# Mutating a nanobody against a DUF4440 protein

The target is a DUF4440 domain-containing protein from Psychromicrobium lacuslunae.

Target sequence: MSAVVERFLSAFVSGTEAAQRAELLREVLLPEAIIVRTCGQQPAIYSVEEFIAPRIELLSSGRFENFREWLVSSQIEVFGDIAQAWCRYSKSWTEAGEEHLEHGMKTVHLIRTGDEWRISAMAWDDERSGLKIPDFQPRDPAIA

Starting nanobody, numbered sequentially along the chain: EVQLVESGGGLVQAGGSLRLSCVASGIDLDSEGNAWYRQPPGNERDWVATIVKKIIDYADSVKGRFTVSRDNAKNTLYLQMNSLEPEDTATYYCWDNSKVIWGQGTLVTVSS

The predicted pose of the binder on its target:
Amino acid sequence: MSAVVERFLSAFVSGTEAAQRAELLREVLLPEAIIVRTCGQQPAIYSVEEFIAPRIELLSSGRFENFREWLVSSQIEVFGDIAQAWCRYSKSWTEAGEEHLEHGMKTVHLIRTGDEWRISAMAWDDERSGLKIPDFQPRDPAIA
Amino acid sequence: EVQLVESGGGLVQAGGSLRLSCVASGIDLDSEGNAWYRQPPGNERDWVATIVKKIIDYADSVKGRFTVSRDNAKNTLYLQMNSLEPEDTATYYCWDNSKVIWGQGTLVTVSS
């Protein structure tokens, strides 16, 4: 389950490979998936291709260097062929000679089709003034 | 082909130290994002640390105790683990963004 989210996040890289890496997004997203960005503004709602195309353009533009995203933690709930993941993620890049490291949350809905899990919906918001990621305690097998 | 091989795990008492190594072949660690993750027994895999060029970030639970570093000449990623606690018991995995691959893992057991 987390592997699907990890593959999703690994697709966002800057440079000439941005378009090629975006194919990972088409692998993990259902074609009819809905993606929503809030990030302190009016919700922007995307279809899959509406989500992908502007990100390829931005990431291949030369504005960002060494852009990467990765999964920090996830809490996953599964019932039969449906799942949801509550995810903390991070991203980093260099822009105009300055290094950036930012954190956010994603809510992810997943459906199992055949033997594979794919994303049917997701939304995300990022840390900003007045909005901090909730504390996350790692699972500890010594604490029941 | 492309592979990541972790080593350096073992049994250690609380308060002890271990140094994990991840040797890469078929990829260049210096040009891509690399990370350490860990999977505690019976739990989901947790992020430990990421290095992307000069940017290094750590999980809150390991800050100040763990240090990630990279030796480009040896194509090796390291995790220095100090002040180990029983909660650090896990299989530790090396990860590479460019190939989206994991190593086979190295088990660290911290006894009280």

All structures and binding effects here are computed, not measured, and may be mistaken.

## Round 1: S98V and V100Y

With S98V and V100Y in CDR3, predicted binding is reduced. Originally, binder S98 only grazes target R21, and V100 brushes target R7, S10 and R21. The variant has no reliable pose, so contacts cannot explain the loss. The starting design remains the incumbent.

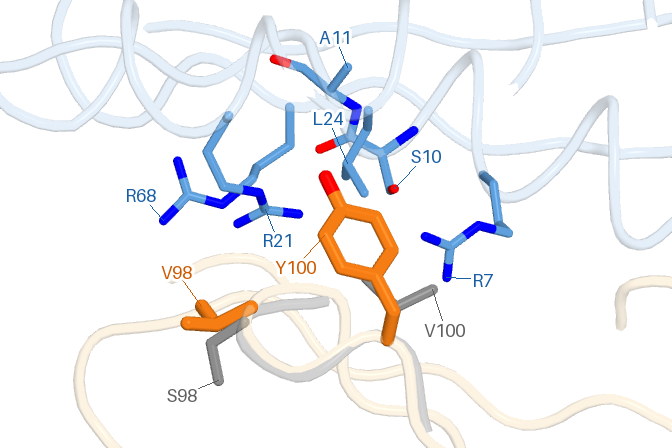
S98V and V100Y are overlaid on the earlier pose near target R7, S10 and R21, with old side chains gray, new ones orange and target residues blue. Each close-up shows one of several predicted models, with close polar atoms joined by dashes; the text follows the consensus of the predictions, so the two can differ.

## Round 2: I55F and V100I

I55F in CDR2 and V100I in CDR3 send computed binding down. The incumbent's I55 rests against target S92 and E99, while its V100 makes little contact. Both replacements are larger, but the variant cannot be placed with confidence, so crowding is only a guess. Neither is kept.

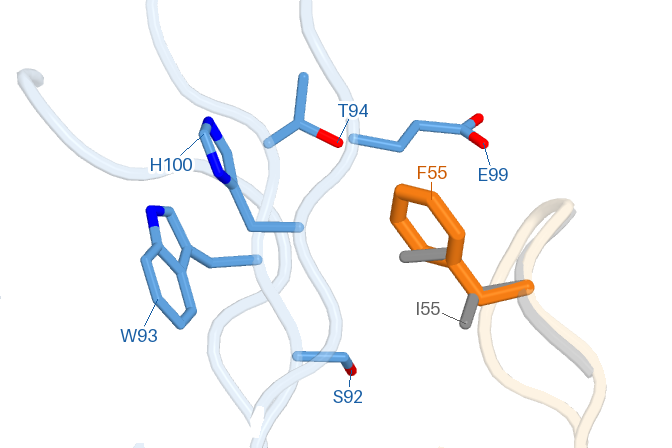
I55F is superimposed on the earlier pose beside target S92, W93 and E99.

## Round 3: T50E and D57M

The CDR2 pair T50E and D57M is predicted to be very harmful. Binder T50 packs against and hydrogen-bonds to target W70, and binder D57 lies against target L101. A long, charged glutamate may sit poorly beside the tryptophan ring, though no dependable pose emerges to test this. The incumbent stands.

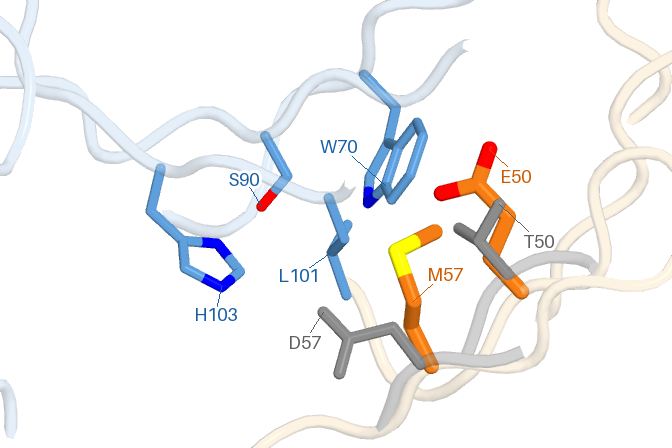
T50E and D57M are shown on the earlier pose with target W70 and L101.

## Round 4: G33Y, T50V and I55K

Combining G33Y in CDR1 with T50V and I55K makes the modelled interface deteriorate sharply. Binder G33 scarcely reaches target R68, so tyrosine adds bulk where there was none. Valine removes the hydroxyl facing target W70, and lysine replaces a branched hydrophobe beside target S92 and E99. With the pose uncertain, the cause is unresolved, and all are discarded.

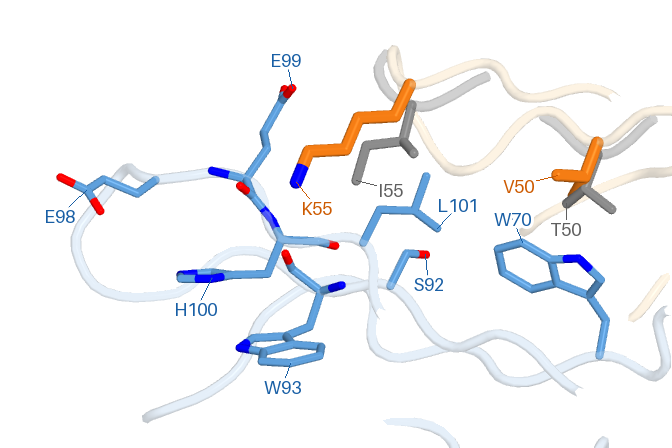
T50V and I55K are laid onto the earlier pose near target W70, S92 and E99.

## Round 5: K53G and N97Q

After K53G in CDR2 and N97Q in CDR3, predicted binding is essentially unchanged. Glycine gives up the lysine's packing against target N66. The longer glutamine keeps the backbone hydrogen bond to target R21 and also reaches target S10 and R68. A loss and a gain may be cancelling. The incumbent stays.

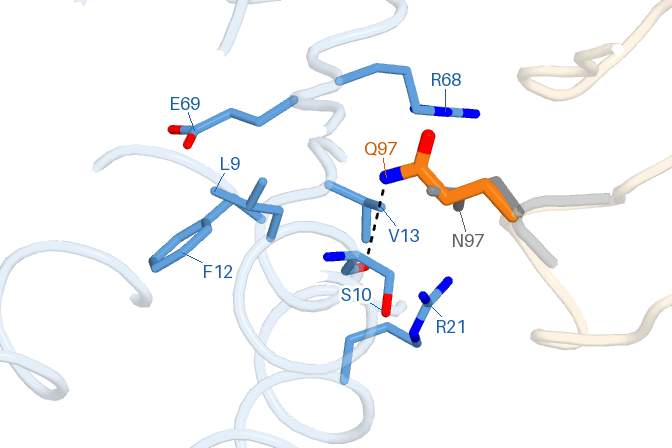
N97Q is shown among target S10, R21 and R68.

## Round 6: K53N and S98V

Computed binding drops steeply with K53N and S98V. These shorten the side chain lying against target N66 and put a hydrophobe near charged target R21. No trustworthy pose results. That also happened with S98V in round 1, which casts suspicion on valine without isolating it. Both mutations are dropped.

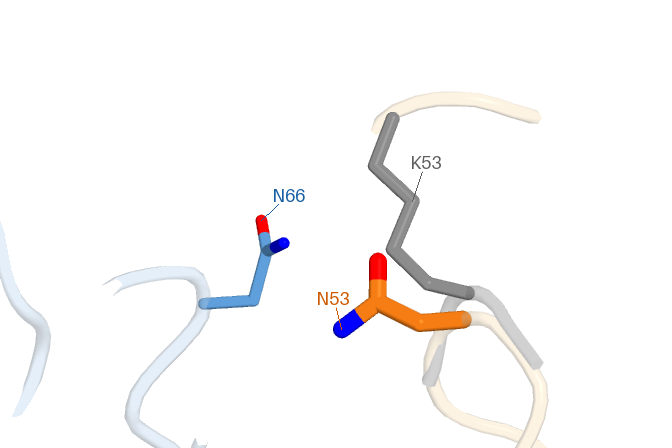
K53N is shown next to target N66.

## Round 7: D57A and N97Q

The modelled interface improves with D57A and N97Q. Alanine preserves the packing against target L101 while removing a charge beside that hydrophobic side chain. Binder Q97 again packs against target S10 and R68 and retains the backbone bond to R21, now adding a hydrogen bond to the S10 backbone. Either mutation could contribute, and this variant becomes the incumbent.

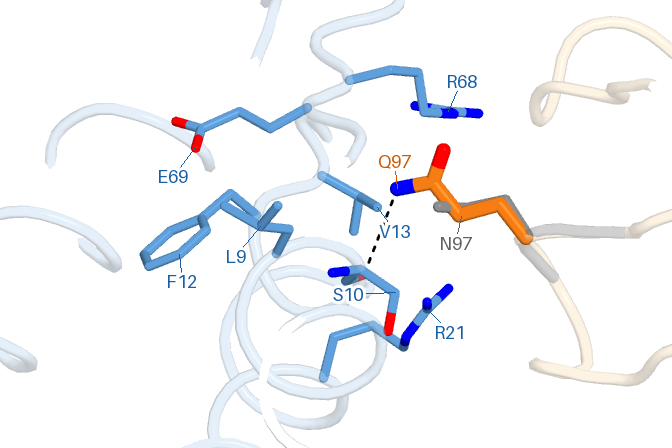
N97Q appears with target S10, R21, R68 and E69.

## Round 8: K53N and I56T

K53N and I56T, both in CDR2, are predicted to be harmful. Asparagine still packs against target N66, and threonine brushes target L101 where isoleucine had no stable contact. Elsewhere, binder V52 reaches target N66, and binder Q97 trades its bond to the target S10 backbone for bonds to R68 and the E69 backbone. Framework W47 loses its backbone pairing with target V72, a possible cost, although these mixed changes give no clear explanation. The incumbent holds.

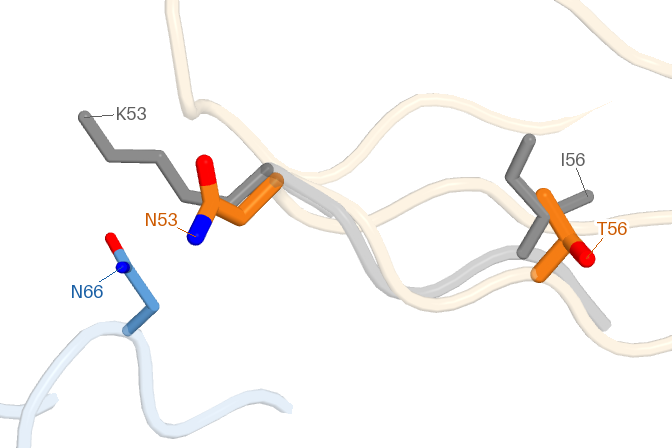
K53N and I56T are shown with target N66.

## Round 9: T50Q, K53L and K54S

Predicted binding is greatly reduced by T50Q, K53L and K54S. In the incumbent, these positions meet target W70, N66 and, marginally, E99. The variant has no convincing pose and is set aside. Glutamate, valine and glutamine at binder position 50 have now all accompanied large losses, suggesting that threonine fits W70 well, though it is never replaced alone.

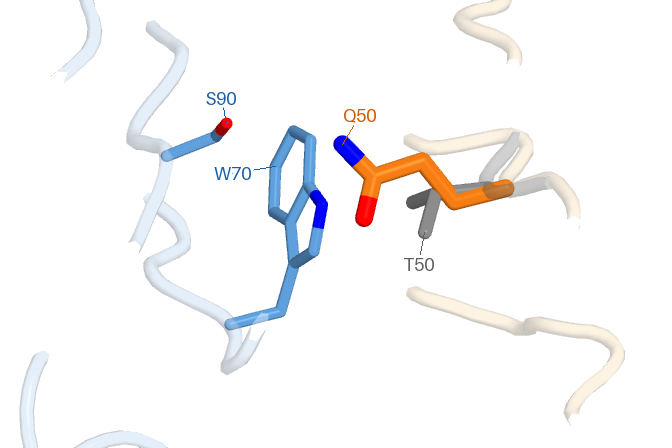
T50Q is overlaid on the earlier pose beside target W70 and S90.

## Round 10: G33L, S98E and V100F

G33L, S98E and V100F together send computed binding up sharply. Each position goes from glancing to substantial contact. Leucine packs against target R68 and W70, glutamate forms a salt bridge with R68, and phenylalanine lies against helical target residues E6 and R7, whose aliphatic stems can support a ring.

Binder Q97 gains a bond to the target E69 backbone but loses its bonds to S10 and R21 and its packing on R68. The new packing and charge pairing presumably outweigh this. All three mutations enter the incumbent.

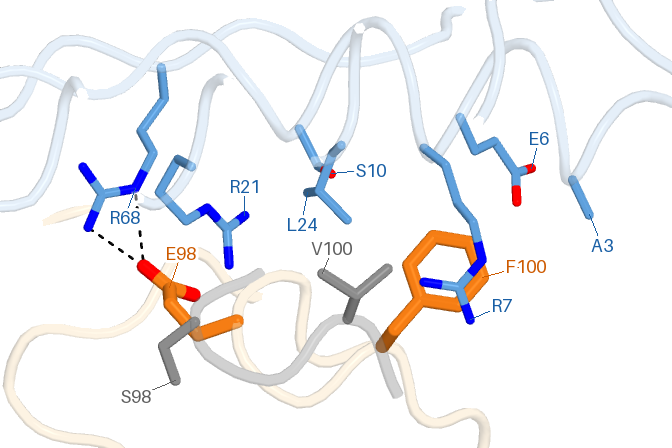
S98E and V100F are shown with target E6, R7, R21 and R68.

## Round 11: V52I and I55V

Moving a methyl group within CDR2, through V52I and I55V, reduces predicted binding. Binder I52 packs against target R68 and W70, whereas valine only skimmed R68 and S92. The shorter V55 keeps target E99 but loses S92 and W93. That lost coverage of the strand may matter more than the gain at 52. Neither is carried forward.

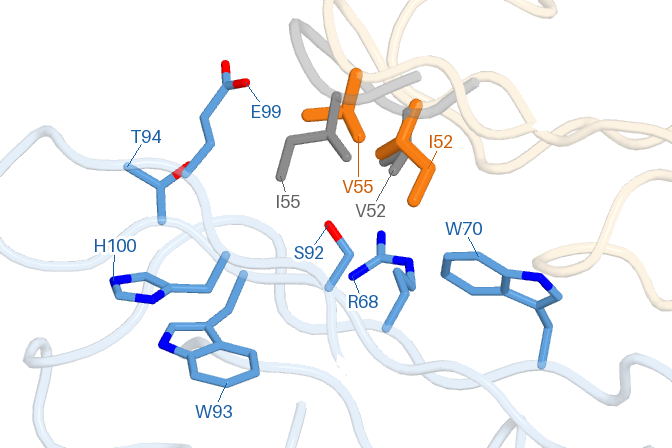
V52I and I55V are shown near target R68, W70, S92, W93 and E99.

## Round 12: L33G and E98R

The modelled interface deteriorates under L33G and E98R. Glycine surrenders the packing against target R68 and W70. Arginine finds a salt bridge with target E17 and a backbone bond to R21, but puts positive charge near R68, the glutamate's former partner. Binder F100 gains target S10, while binder W47 loses its backbone pairing with V72. Lost packing and repulsion are both plausible causes, and the incumbent is retained.

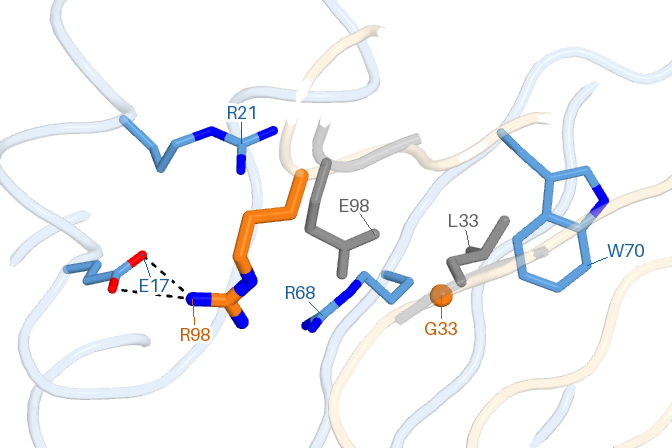
L33G and E98R are shown with target E17, R21, R68 and W70.

## Round 13: L33F and E98D

L33F with E98D is predicted to be helpful. Phenylalanine keeps the contacts with target R68 and W70, offering a flat ring that may suit both better. The shorter aspartate bridges target R21 as well as R68. Binder Q97 also gains a hydrogen bond to R68, while binder T50 loses its bond to W70 but stays packed there. This variant takes over as the incumbent.

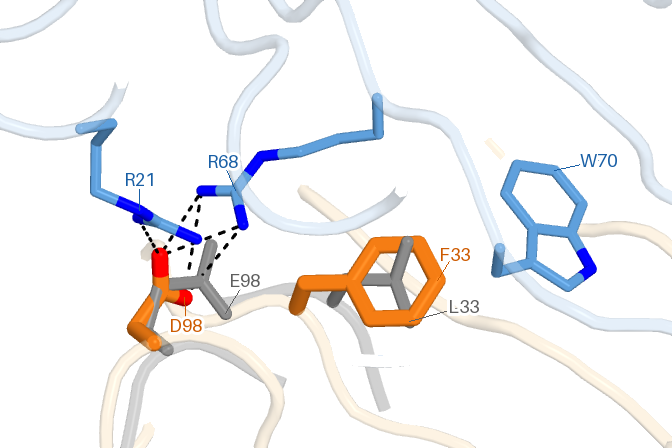
L33F and E98D appear beside target R21, R68 and W70.

## Round 14: F33Y and D98N

With F33Y and D98N, computed binding falls a long way. Tyrosine still packs against target R68 and W70, and binder V52 gains contact with R68. Asparagine has nearly the shape of aspartate but is neutral, so the salt bridges to target R21 and R68 become ordinary hydrogen bonds. Lost charge is the likeliest explanation, though the tyrosine hydroxyl may also carry a cost. The incumbent keeps F33 and D98.

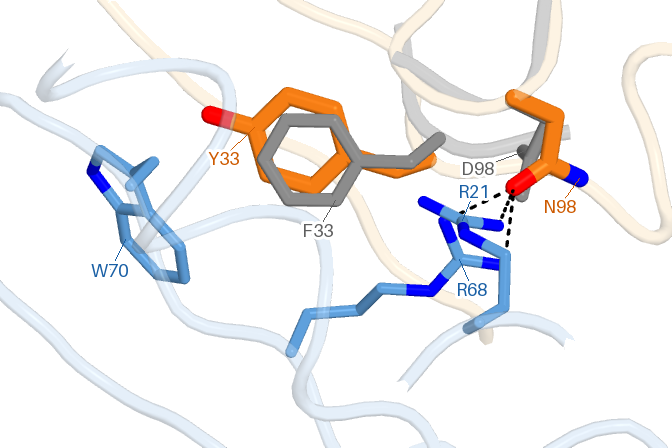
F33Y and D98N are shown against target R21, R68 and W70.

## Round 15: K54H, I55W and D98E

K54H, I55W and D98E are predicted to be strongly harmful. Histidine loses the lysine's faint contact with target E99. Tryptophan keeps target S92 and E99 and swaps W93 for W70 and L101, while binder A57 loses L101, perhaps displaced by the ring. Glutamate retains the bridges to target R21 and R68 but comes near negatively charged E17. Binder F100 gains target S10. Crowding or repulsion may outweigh the added contacts, and the variant is not kept.

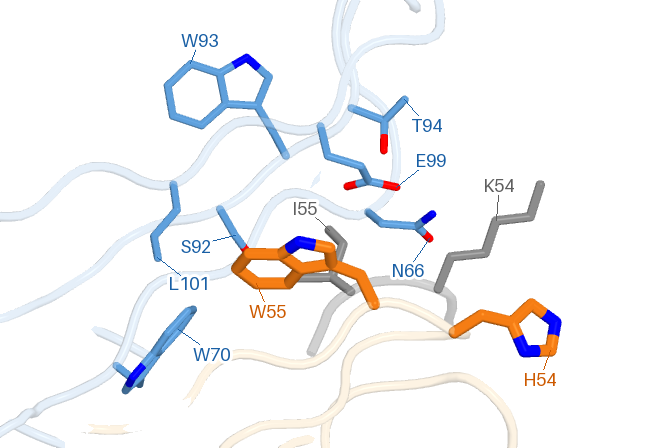
K54H and I55W are shown with target W70, S92, E99 and L101.

## Round 16: A57R and D98A

Computed binding goes down with A57R and D98A. Arginine keeps target L101, forms a salt bridge with target E99 and bonds to the H100 backbone. Alanine, however, abandons the bridges to target R21 and R68. The pose shifts, and binder I55 leaves target S92. The new bridge apparently does not compensate, so the incumbent stays.

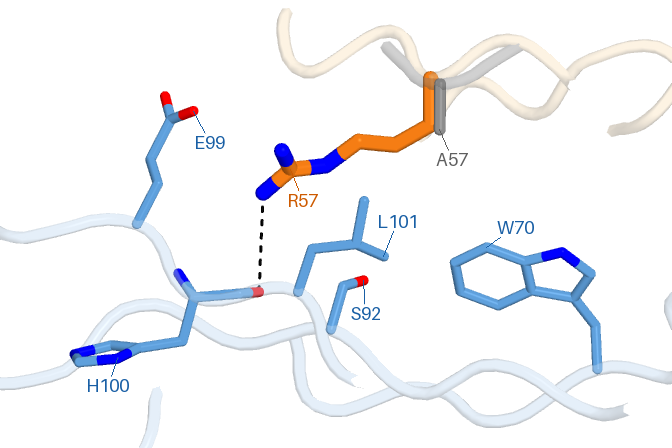
A57R is shown beside target E99, H100 and L101.

## The final design

The best design comes from round 13 and carries G33F, D57A, N97Q, S98D and V100F. Its modelled interface is confident, and predicted binding is greatly improved over the start.

Final sequence: EVQLVESGGGLVQAGGSLRLSCVASGIDLDSEFNAWYRQPPGNERDWVATIVKKIIAYADSVKGRFTVSRDNAKNTLYLQMNSLEPEDTATYYCWDQDKFIWGQGTLVTVSS

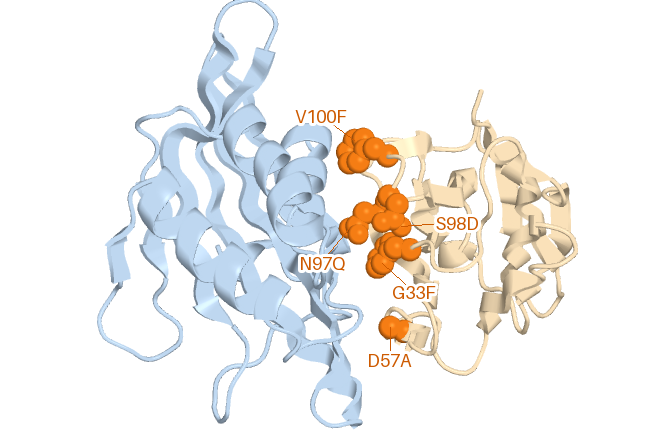
The final complex shows the target in pale blue and the binder in pale orange, with side chains that differ from the start as orange spheres.

## What the target wants

The predictions favor building around target R68, W70 and R21, although every mutation was tested in combination. They favor a hydrophobe at binder 33, with phenylalanine in the best design, covering R68 and W70. At 98 they favor an acid, particularly aspartate, which bridges both arginines. Binder Q97 adds hydrogen bonds to target R68 and the E69 backbone, and F100 covers the target helix at E6 and R7.

In CDR2, the favored residues are T50 against target W70, K53 against N66, I55 across S92, W93 and E99, and a small, neutral A57 against L101. Framework Y37 and W47, never mutated, hold the target strand through backbone bonds to L71 and V72, with W47 also packing against W70 and V72.

The predictions argue against giving up the negative charge at binder 98, returning to glycine at 33, replacing T50, or making I55 smaller, aromatic or charged. New contacts seem worth little when they cost existing packing or the salt bridges to the target's arginines.